# Editing a minibinder against a bacterial DUF4398 domain-containing protein

Target sequence: MLKNSNTFLLFAAVLVFLAGCNSKPIHELILADTAIKAAQKAKADSLATDLYRKAENNFLRAKQDYREGYYDSCRNFADTARQTAEQAEYQALLKQSKMKGSESSDDYGSY

Starting binder sequence: SSMTRAEIVEVLEEMAAGVKEREGPAGSARLQELVEEMKANPDDDERFSELLMEILDLRQAEAQ

Predicted starting complex, target first:
Amino acid sequence: MLKNSNTFLLFAAVLVFLAGCNSKPIHELILADTAIKAAQKAKADSLATDLYRKAENNFLRAKQDYREGYYDSCRNFADTARQTAEQAEYQALLKQSKMKGSESSDDYGSY
Amino acid sequence: SSMTRAEIVEVLEEMAAGVKEREGPAGSARLQELVEEMKANPDDDERFSELLMEILDLRQAEAQ
């Protein structure tokens, strides 16, 4: 009574559809890569080293999971890498702003 | 529901142009080659994924 071939096929069709729609987190990987490069441009690899290294480690894991077909895990690691890289960039830019303010205590802007 | 392949390639081309500007033609040559091969194989999803991974690995290696 509760076992129905049509019900099983419907659930199977839904699962296949969901897996096919968003199975490869390519956009998330690109966003993570872009965020890490922006953090590097801000010199986060030296100015916010712990956050930058964490972002890189998460991105490495995301790429490994992608290669193995673990796309949900890949998406999670890529999103973490992006968020962590954005934090690293912010901290690096903030630190640069403080360093620049110290060096430029006078009106230097005509250069 | 996600980026089209053409949109992904456009983003990757912009990345390659940025690398060329910062590191010169020699520093971006491999990246540009991979993007061009990706454009040459529009119907091969497996090859597209392989090329994407090579691009991301190359960019990470260039960082450190």

All structures and binding outcomes described here were computed, and none was measured.

## 1. S49→A

The binder bearing S49→A was predicted to engage the target far less tightly than the starting design. In binder helix 3, S49 had hydrogen-bonded to target K24 and Y66 and rested against Y66. With alanine, no reliable complex emerged, which suggested that the serine hydroxyl helped to position the helix. The starting sequence remained the working design.

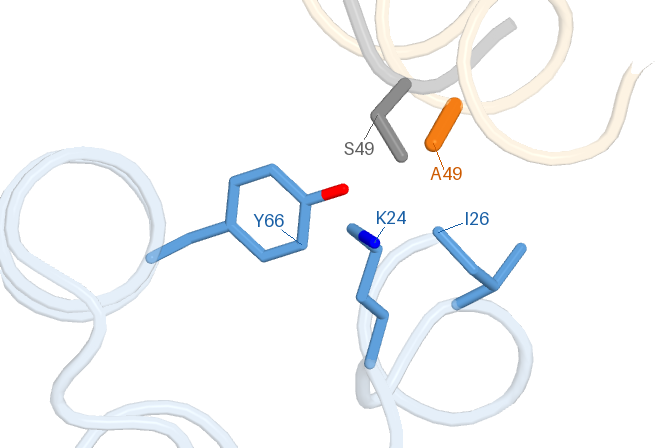
S49→A with target K24, I26 and Y66, showing the old side chain in gray, the new one in orange and target residues in blue. Only one of the repeated predictions is pictured each time, with dashes for its possible hydrogen bonds; the text counts only contacts that most of the models share.

## 2. R59→E

The computed outcome of R59→E was a large gain in binding. R59, in helix 3, had formed a salt bridge with target D33 while lying against target K37, with which it shared a backbone hydrogen bond. Glutamate formed a salt bridge with K37 instead. Pairing with that lysine apparently outweighed the cost of a negative charge near D33.

Elsewhere, binder E46 gained a salt bridge with target K24, while binder V11 and L52 met target I30 and L29, respectively. Binder S49 lost its hydrogen bond to K24, and binder I8 and L56 eased away from target I26 and L29. This variant became the working design.

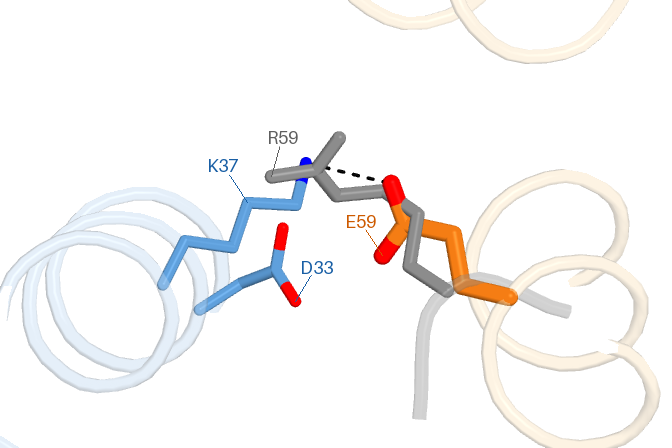
R59→E beside target D33 and K37.

## 3. Q60→Y

Following Q60→Y, the binder was expected to hold the target much less tightly than the working design. Q60, late in helix 3, had hydrogen-bonded to target K63. The tyrosine variant could not be placed with confidence, perhaps because a rigid ring could not meet the lysine as the flexible amide had. Q60 was kept.

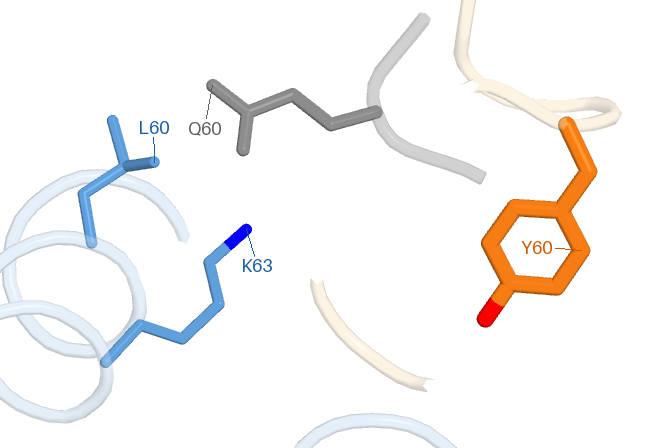
Q60→Y laid onto the earlier design's pose, with target L60 and K63.

## 4. F48→D

Modelled binding with F48→D worsened sharply. The helix 3 phenylalanine had leaned on target I26, and its replacement left no dependable bound arrangement. A charged carboxylate was probably a poor neighbor for the nonpolar isoleucine. The edit was dropped.

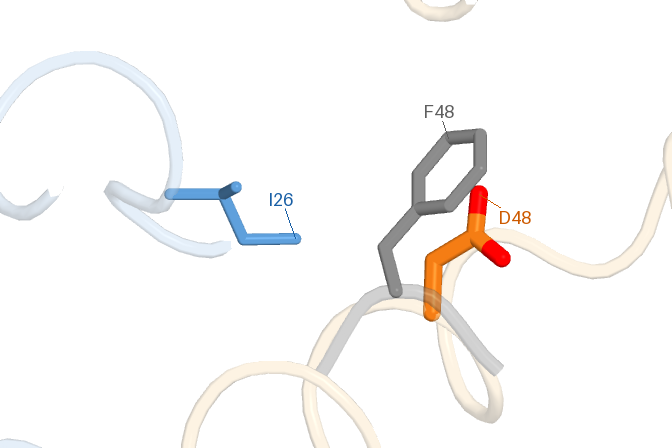
F48→D superimposed on the earlier design's pose, with target I26.

## 5. I8→V

The variant carrying I8→V engaged the target far more weakly than the working design in the prediction. I8, in helix 1, had only grazed target I26 and I30, yet with valine the binder's placement became uncertain. Such light contacts did not explain so large a loss, although the shorter side chain may have loosened the binder's own core. The edit was set aside.

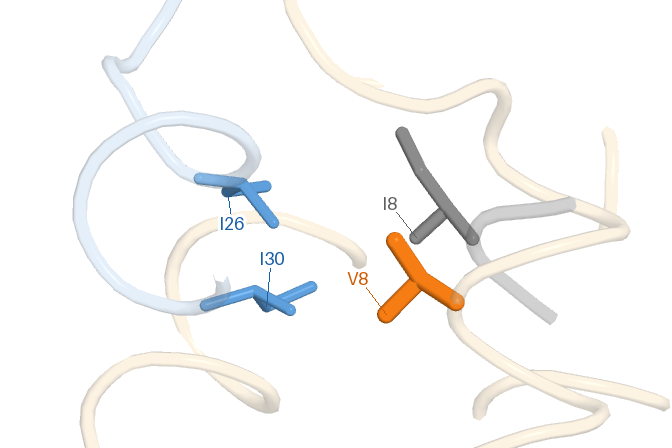
I8→V laid onto the earlier design's pose, near target I26 and I30.

## 6. M3→W

The predicted result of M3→W was a large loss of binding. M3, in the loop before helix 1, had nestled against target H27. No convincing complex formed with tryptophan, whose broad ring may not have fitted where the slender methionine did. M3 stayed.

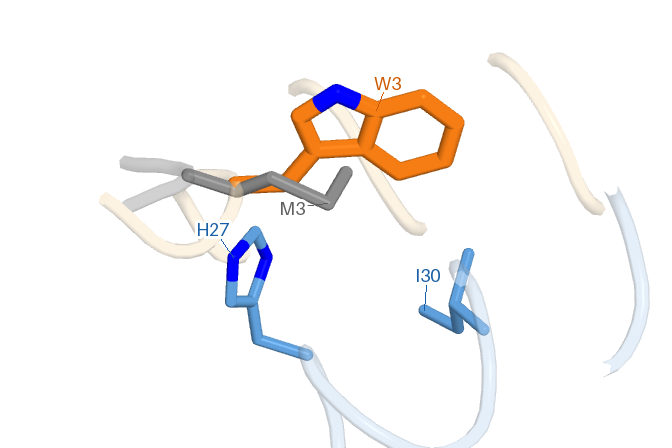
M3→W overlaid on the earlier design's pose, with target H27 and I30.

## 7. V11→L/F48→W

After V11→L/F48→W, the binder was expected to bind much less tightly. V11 in helix 1 had contacted target I30, and F48 in helix 3 had contacted target I26. With both enlarged, the binder had no well-defined position. Crowding was a plausible cause, but the effects of the two edits could not be separated. Neither was carried forward.

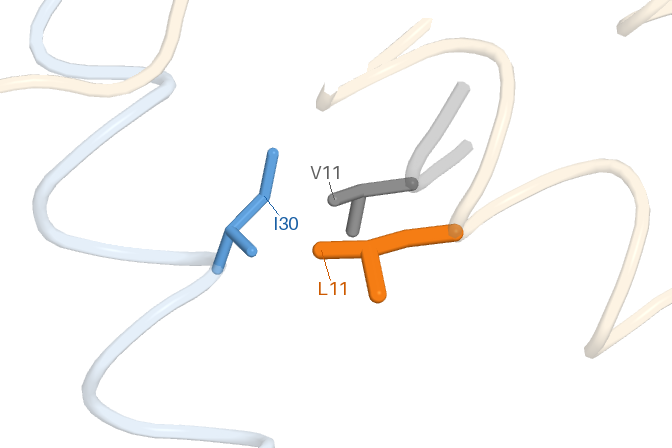
V11→L from the paired variant, laid onto the earlier design's pose beside target I30.

## 8. D57→T

Computed binding with D57→T deteriorated greatly. D57, in helix 3, had formed a salt bridge with target R67. Threonine made no lasting target contact, and the binder adopted a different pose. The charge pair had probably helped to fix the helix in place, which a neutral side chain could not do as well. D57 was retained.

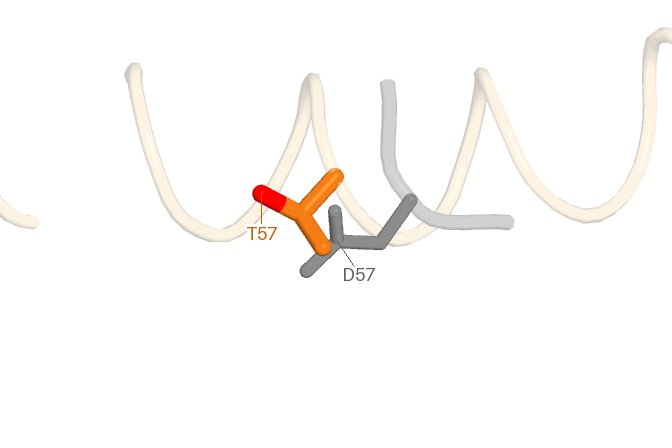
D57→T with the old binder laid onto the new pose and no target residue near enough to draw.

## 9. L52→V

The binder bearing L52→V was predicted to grip the target far less tightly than the working design. In helix 3, leucine had sat against target I26 and L29, whereas valine met I26 and I30.

Binder I8 and M53 gained contacts with target I30 and L29, respectively, and binder D57 gained a salt bridge with target K63. However, binder M15 and F48 lost their contacts with target I30 and I26, and binder S49 lost its hydrogen bond to target Y66. The shorter side chain seemed to reseat the interface unfavorably, and L52 was kept.

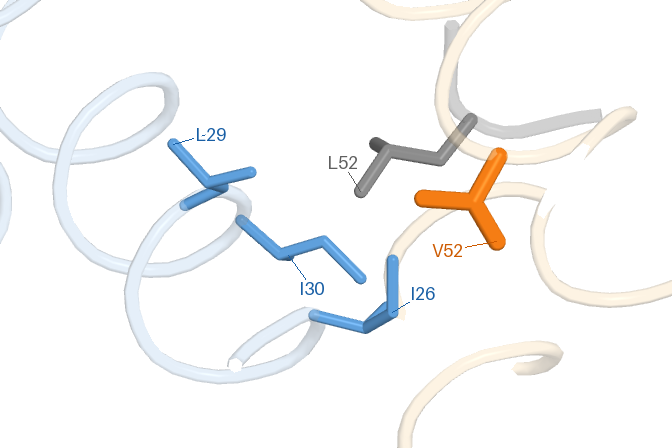
L52→V among target I26, L29 and I30.

## 10. F48→L

The modelled outcome of F48→L was a gain in binding. Phenylalanine had pressed against target I26, while leucine only brushed it, so the contacts did not account for the improvement. A medium-sized hydrophobic side chain may simply have fitted this part of helix 3 more comfortably. The working design now carried F48→L/R59→E.

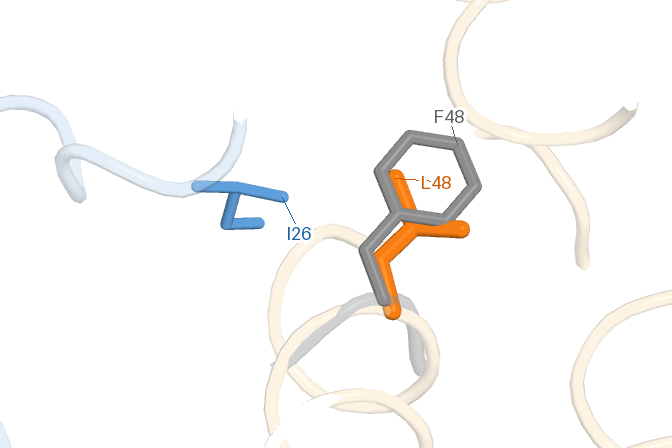
F48→L beside target I26.

## 11. L52→I

Following L52→I, the binder was expected to bind far more weakly. L52 had lain against target I26 and L29, and its isomer yielded no trustworthy complex. Since size and hydrophobicity hardly changed, shape was the likely cause: isoleucine, like valine, branches right next to the backbone. The edit was discarded.

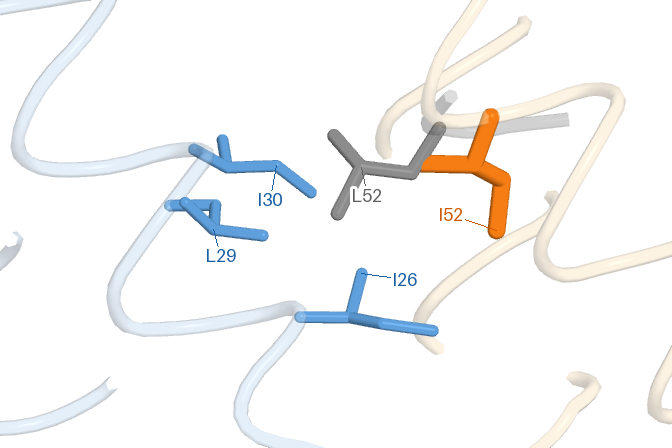
L52→I with target I26, L29 and I30.

## 12. M53→W

Predicted binding with M53→W worsened greatly. M53, in helix 3, had contacted target Y66 and R67. Tryptophan kept these and also reached target L29 and K63, while binder M3 picked up target L31.

At the same time, binder L56 lost contact with target K63, binder Q60 lost its hydrogen bond to that lysine, and binder M15 left target I30. The bulky indole may have widened its own footprint at its neighbors' expense. The working design was unchanged.

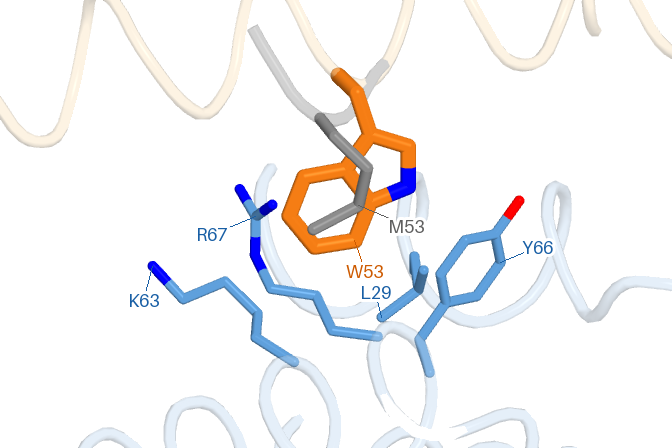
M53→W among target L29, K63, Y66 and R67.

## 13. M3→Q

The variant with M3→Q was computed to engage the target much less tightly than the working design. Methionine had rested on target H27, but glutamine found no stable partner on the target. The two are similar in length, so this loop position probably depended on methionine's nonpolar character as well as its shape. M3 was retained.

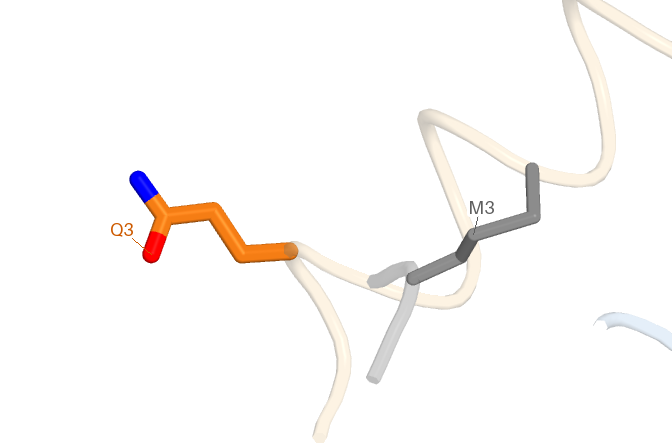
M3→Q with the old binder laid onto the new pose and no target residue close enough to show.

## 14. M3→Q/L12→H

The predicted outcome of M3→Q/L12→H was a large loss of binding. M3 had touched target H27, and L12 in helix 1 had touched target I30. With both made more polar, the binder found no clear placement. Because M3→Q alone had already fared poorly, the effect of L12→H remained unknown. Both edits were dropped.

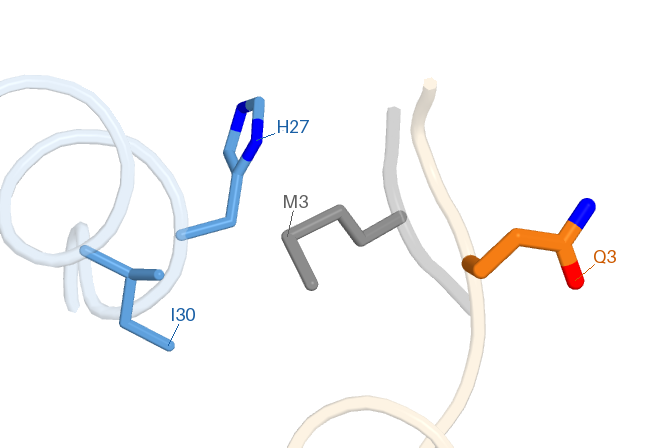
M3→Q from the paired variant, laid onto the earlier design's pose with target H27 and I30.

## 15. S28→A/L52→F

After S28→A/L52→F, the binder was expected to hold the target far less tightly. Position 28, in helix 2, had no persistent target contact as either serine or alanine. F52 kept leucine's contacts with target I26 and L29 and added I30, which binder M15 no longer reached. The ring may have disturbed the fit between the helices, though an indirect effect of S28→A could not be excluded. Neither edit was kept.

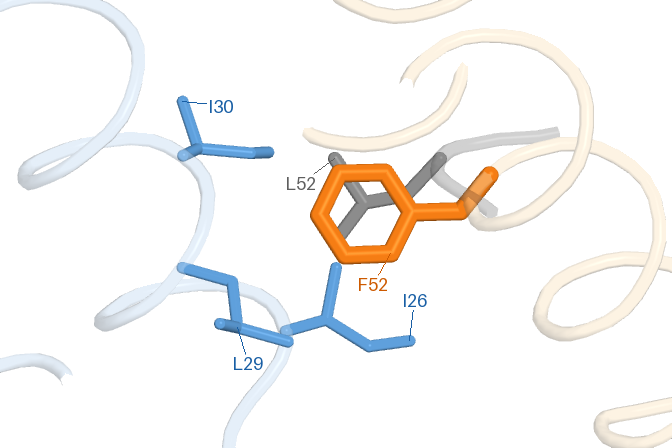
L52→F among target I26, L29 and I30.

## 16. L48→A

Modelled binding with L48→A fell steeply. Although L48 had only skimmed target I26, the alanine variant gave no reliable complex. Position 48 evidently needed some hydrophobic bulk, possibly to support the binder's own structure beside the interface. L48 stayed.

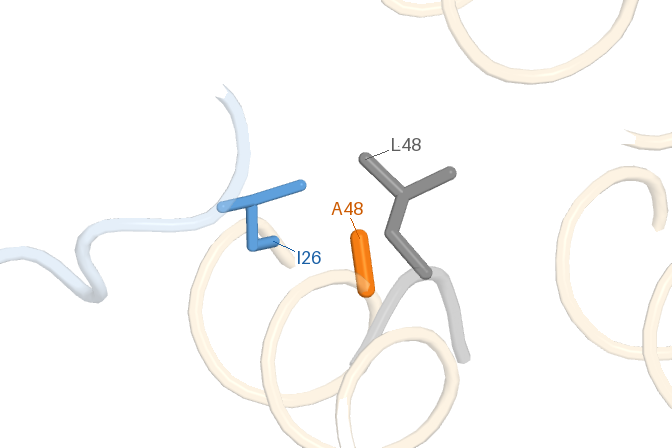
L48→A superimposed on the earlier design's pose, with target I26.

## 17. I8→M/M53→F

The binder bearing I8→M/M53→F was predicted to engage the target more tightly than the working design. In helix 1, M8 settled against target I26, H27 and I30, which isoleucine had scarcely reached. In helix 3, F53 kept methionine's contacts with target Y66 and R67 and added L29 and K63. Binder M3 and D45 gained contacts with target L31 and I26, respectively, while binder M15 and L52 lost theirs with target I30 and I26.

Phenylalanine reached the same residues as tryptophan had, but binder L56 and Q60 kept their hold on target K63, perhaps because the smaller ring left room. Neither edit was tested alone, so the credit belonged to the pair. Both entered the working design.

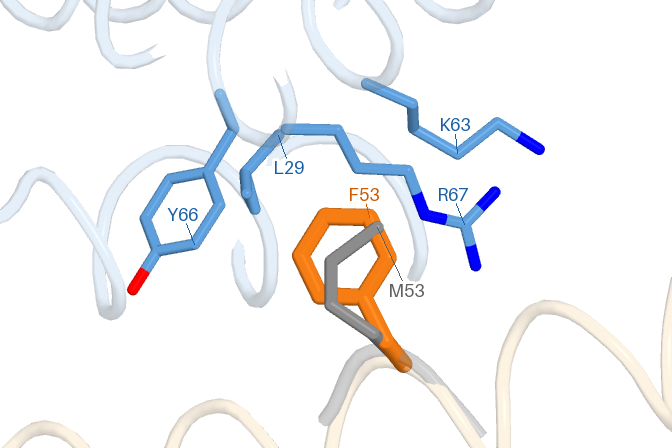
M53→F among target L29, K63, Y66 and R67.

## 18. D57→W

The computed result of D57→W was a large loss of binding. The edit removed the carboxylate that had paired with target R67, and the bound position became uncertain. Together with the threonine variant, this suggested that position 57 needed its negative charge. D57 was kept.

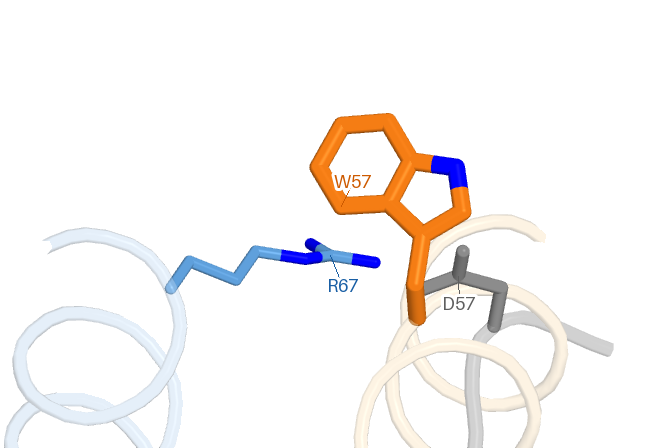
D57→W laid onto the earlier design's pose, beside target R67.

## 19. F53→D

Following F53→D, the binder was expected to bind much more weakly. F53 had spanned target L29, K63, Y66 and R67, and aspartate produced no credible complex. Despite the nearby positive charges, this spot seemed to favor nonpolar contact with the leucine, the tyrosine ring and the hydrocarbon stems of the lysine and arginine. The edit was discarded.

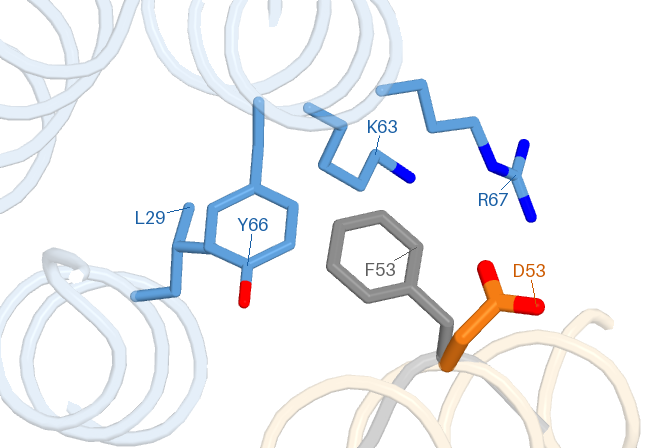
F53→D overlaid on the earlier design's pose, with target L29, K63, Y66 and R67.

## The final design

The best design overall was variant 17, which carried I8→M/F48→L/M53→F/R59→E. It was predicted to bind far better than the starting design, and its interface was modelled with confidence.

Final binder sequence: SSMTRAEMVEVLEEMAAGVKEREGPAGSARLQELVEEMKANPDDDERLSELLFEILDLEQAEAQ

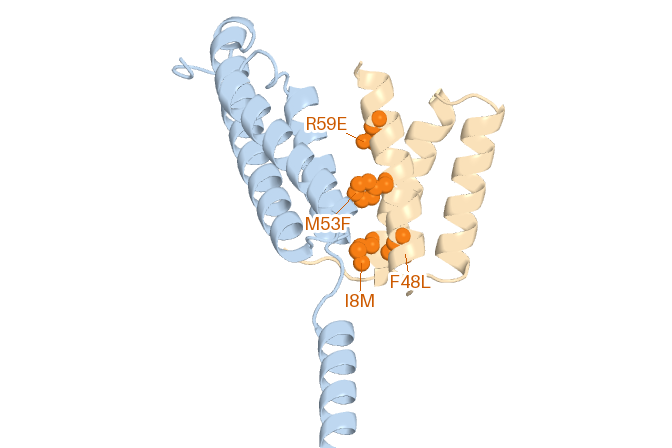
The whole final complex, with the target in pale blue, the binder in pale orange and the side chains that differ from the start as orange spheres.

## What this target wants from a binder

The predictions favored closely fitted nonpolar side chains over target I26, H27, L29, I30 and L31. Binder M3, M8, L12 and L52 covered this patch, with flexible methionine preferred at position 3 and leucine's particular shape at 52. Beside it, leucine did best at binder position 48 despite little direct contact. Binder F53, favored together with M8, extended the interface across target K63, Y66 and R67, while binder L56, never edited, lay against target D33, F59 and K63.

Around this center, the predictions favored acidic side chains facing the target's basic ones: binder E59 with target K37 and binder D57 with target R67. Binder E46 paired similarly with target K24, though it was not tested. Small, polar S49 was preferred beside target Y66, as was the amide of binder Q60 beside target K63.

The predictions disfavored aspartate at binder positions 48 and 53, glutamine at 3, loss of the charge at 57, alanine at 49 and tyrosine at 60. They also went against valine at 8, alanine at 48, branching next to the backbone at 52, and every variant containing tryptophan. A side chain that touched more of the target did not reliably improve predicted binding, and preserving the neighboring contacts appeared to matter as well.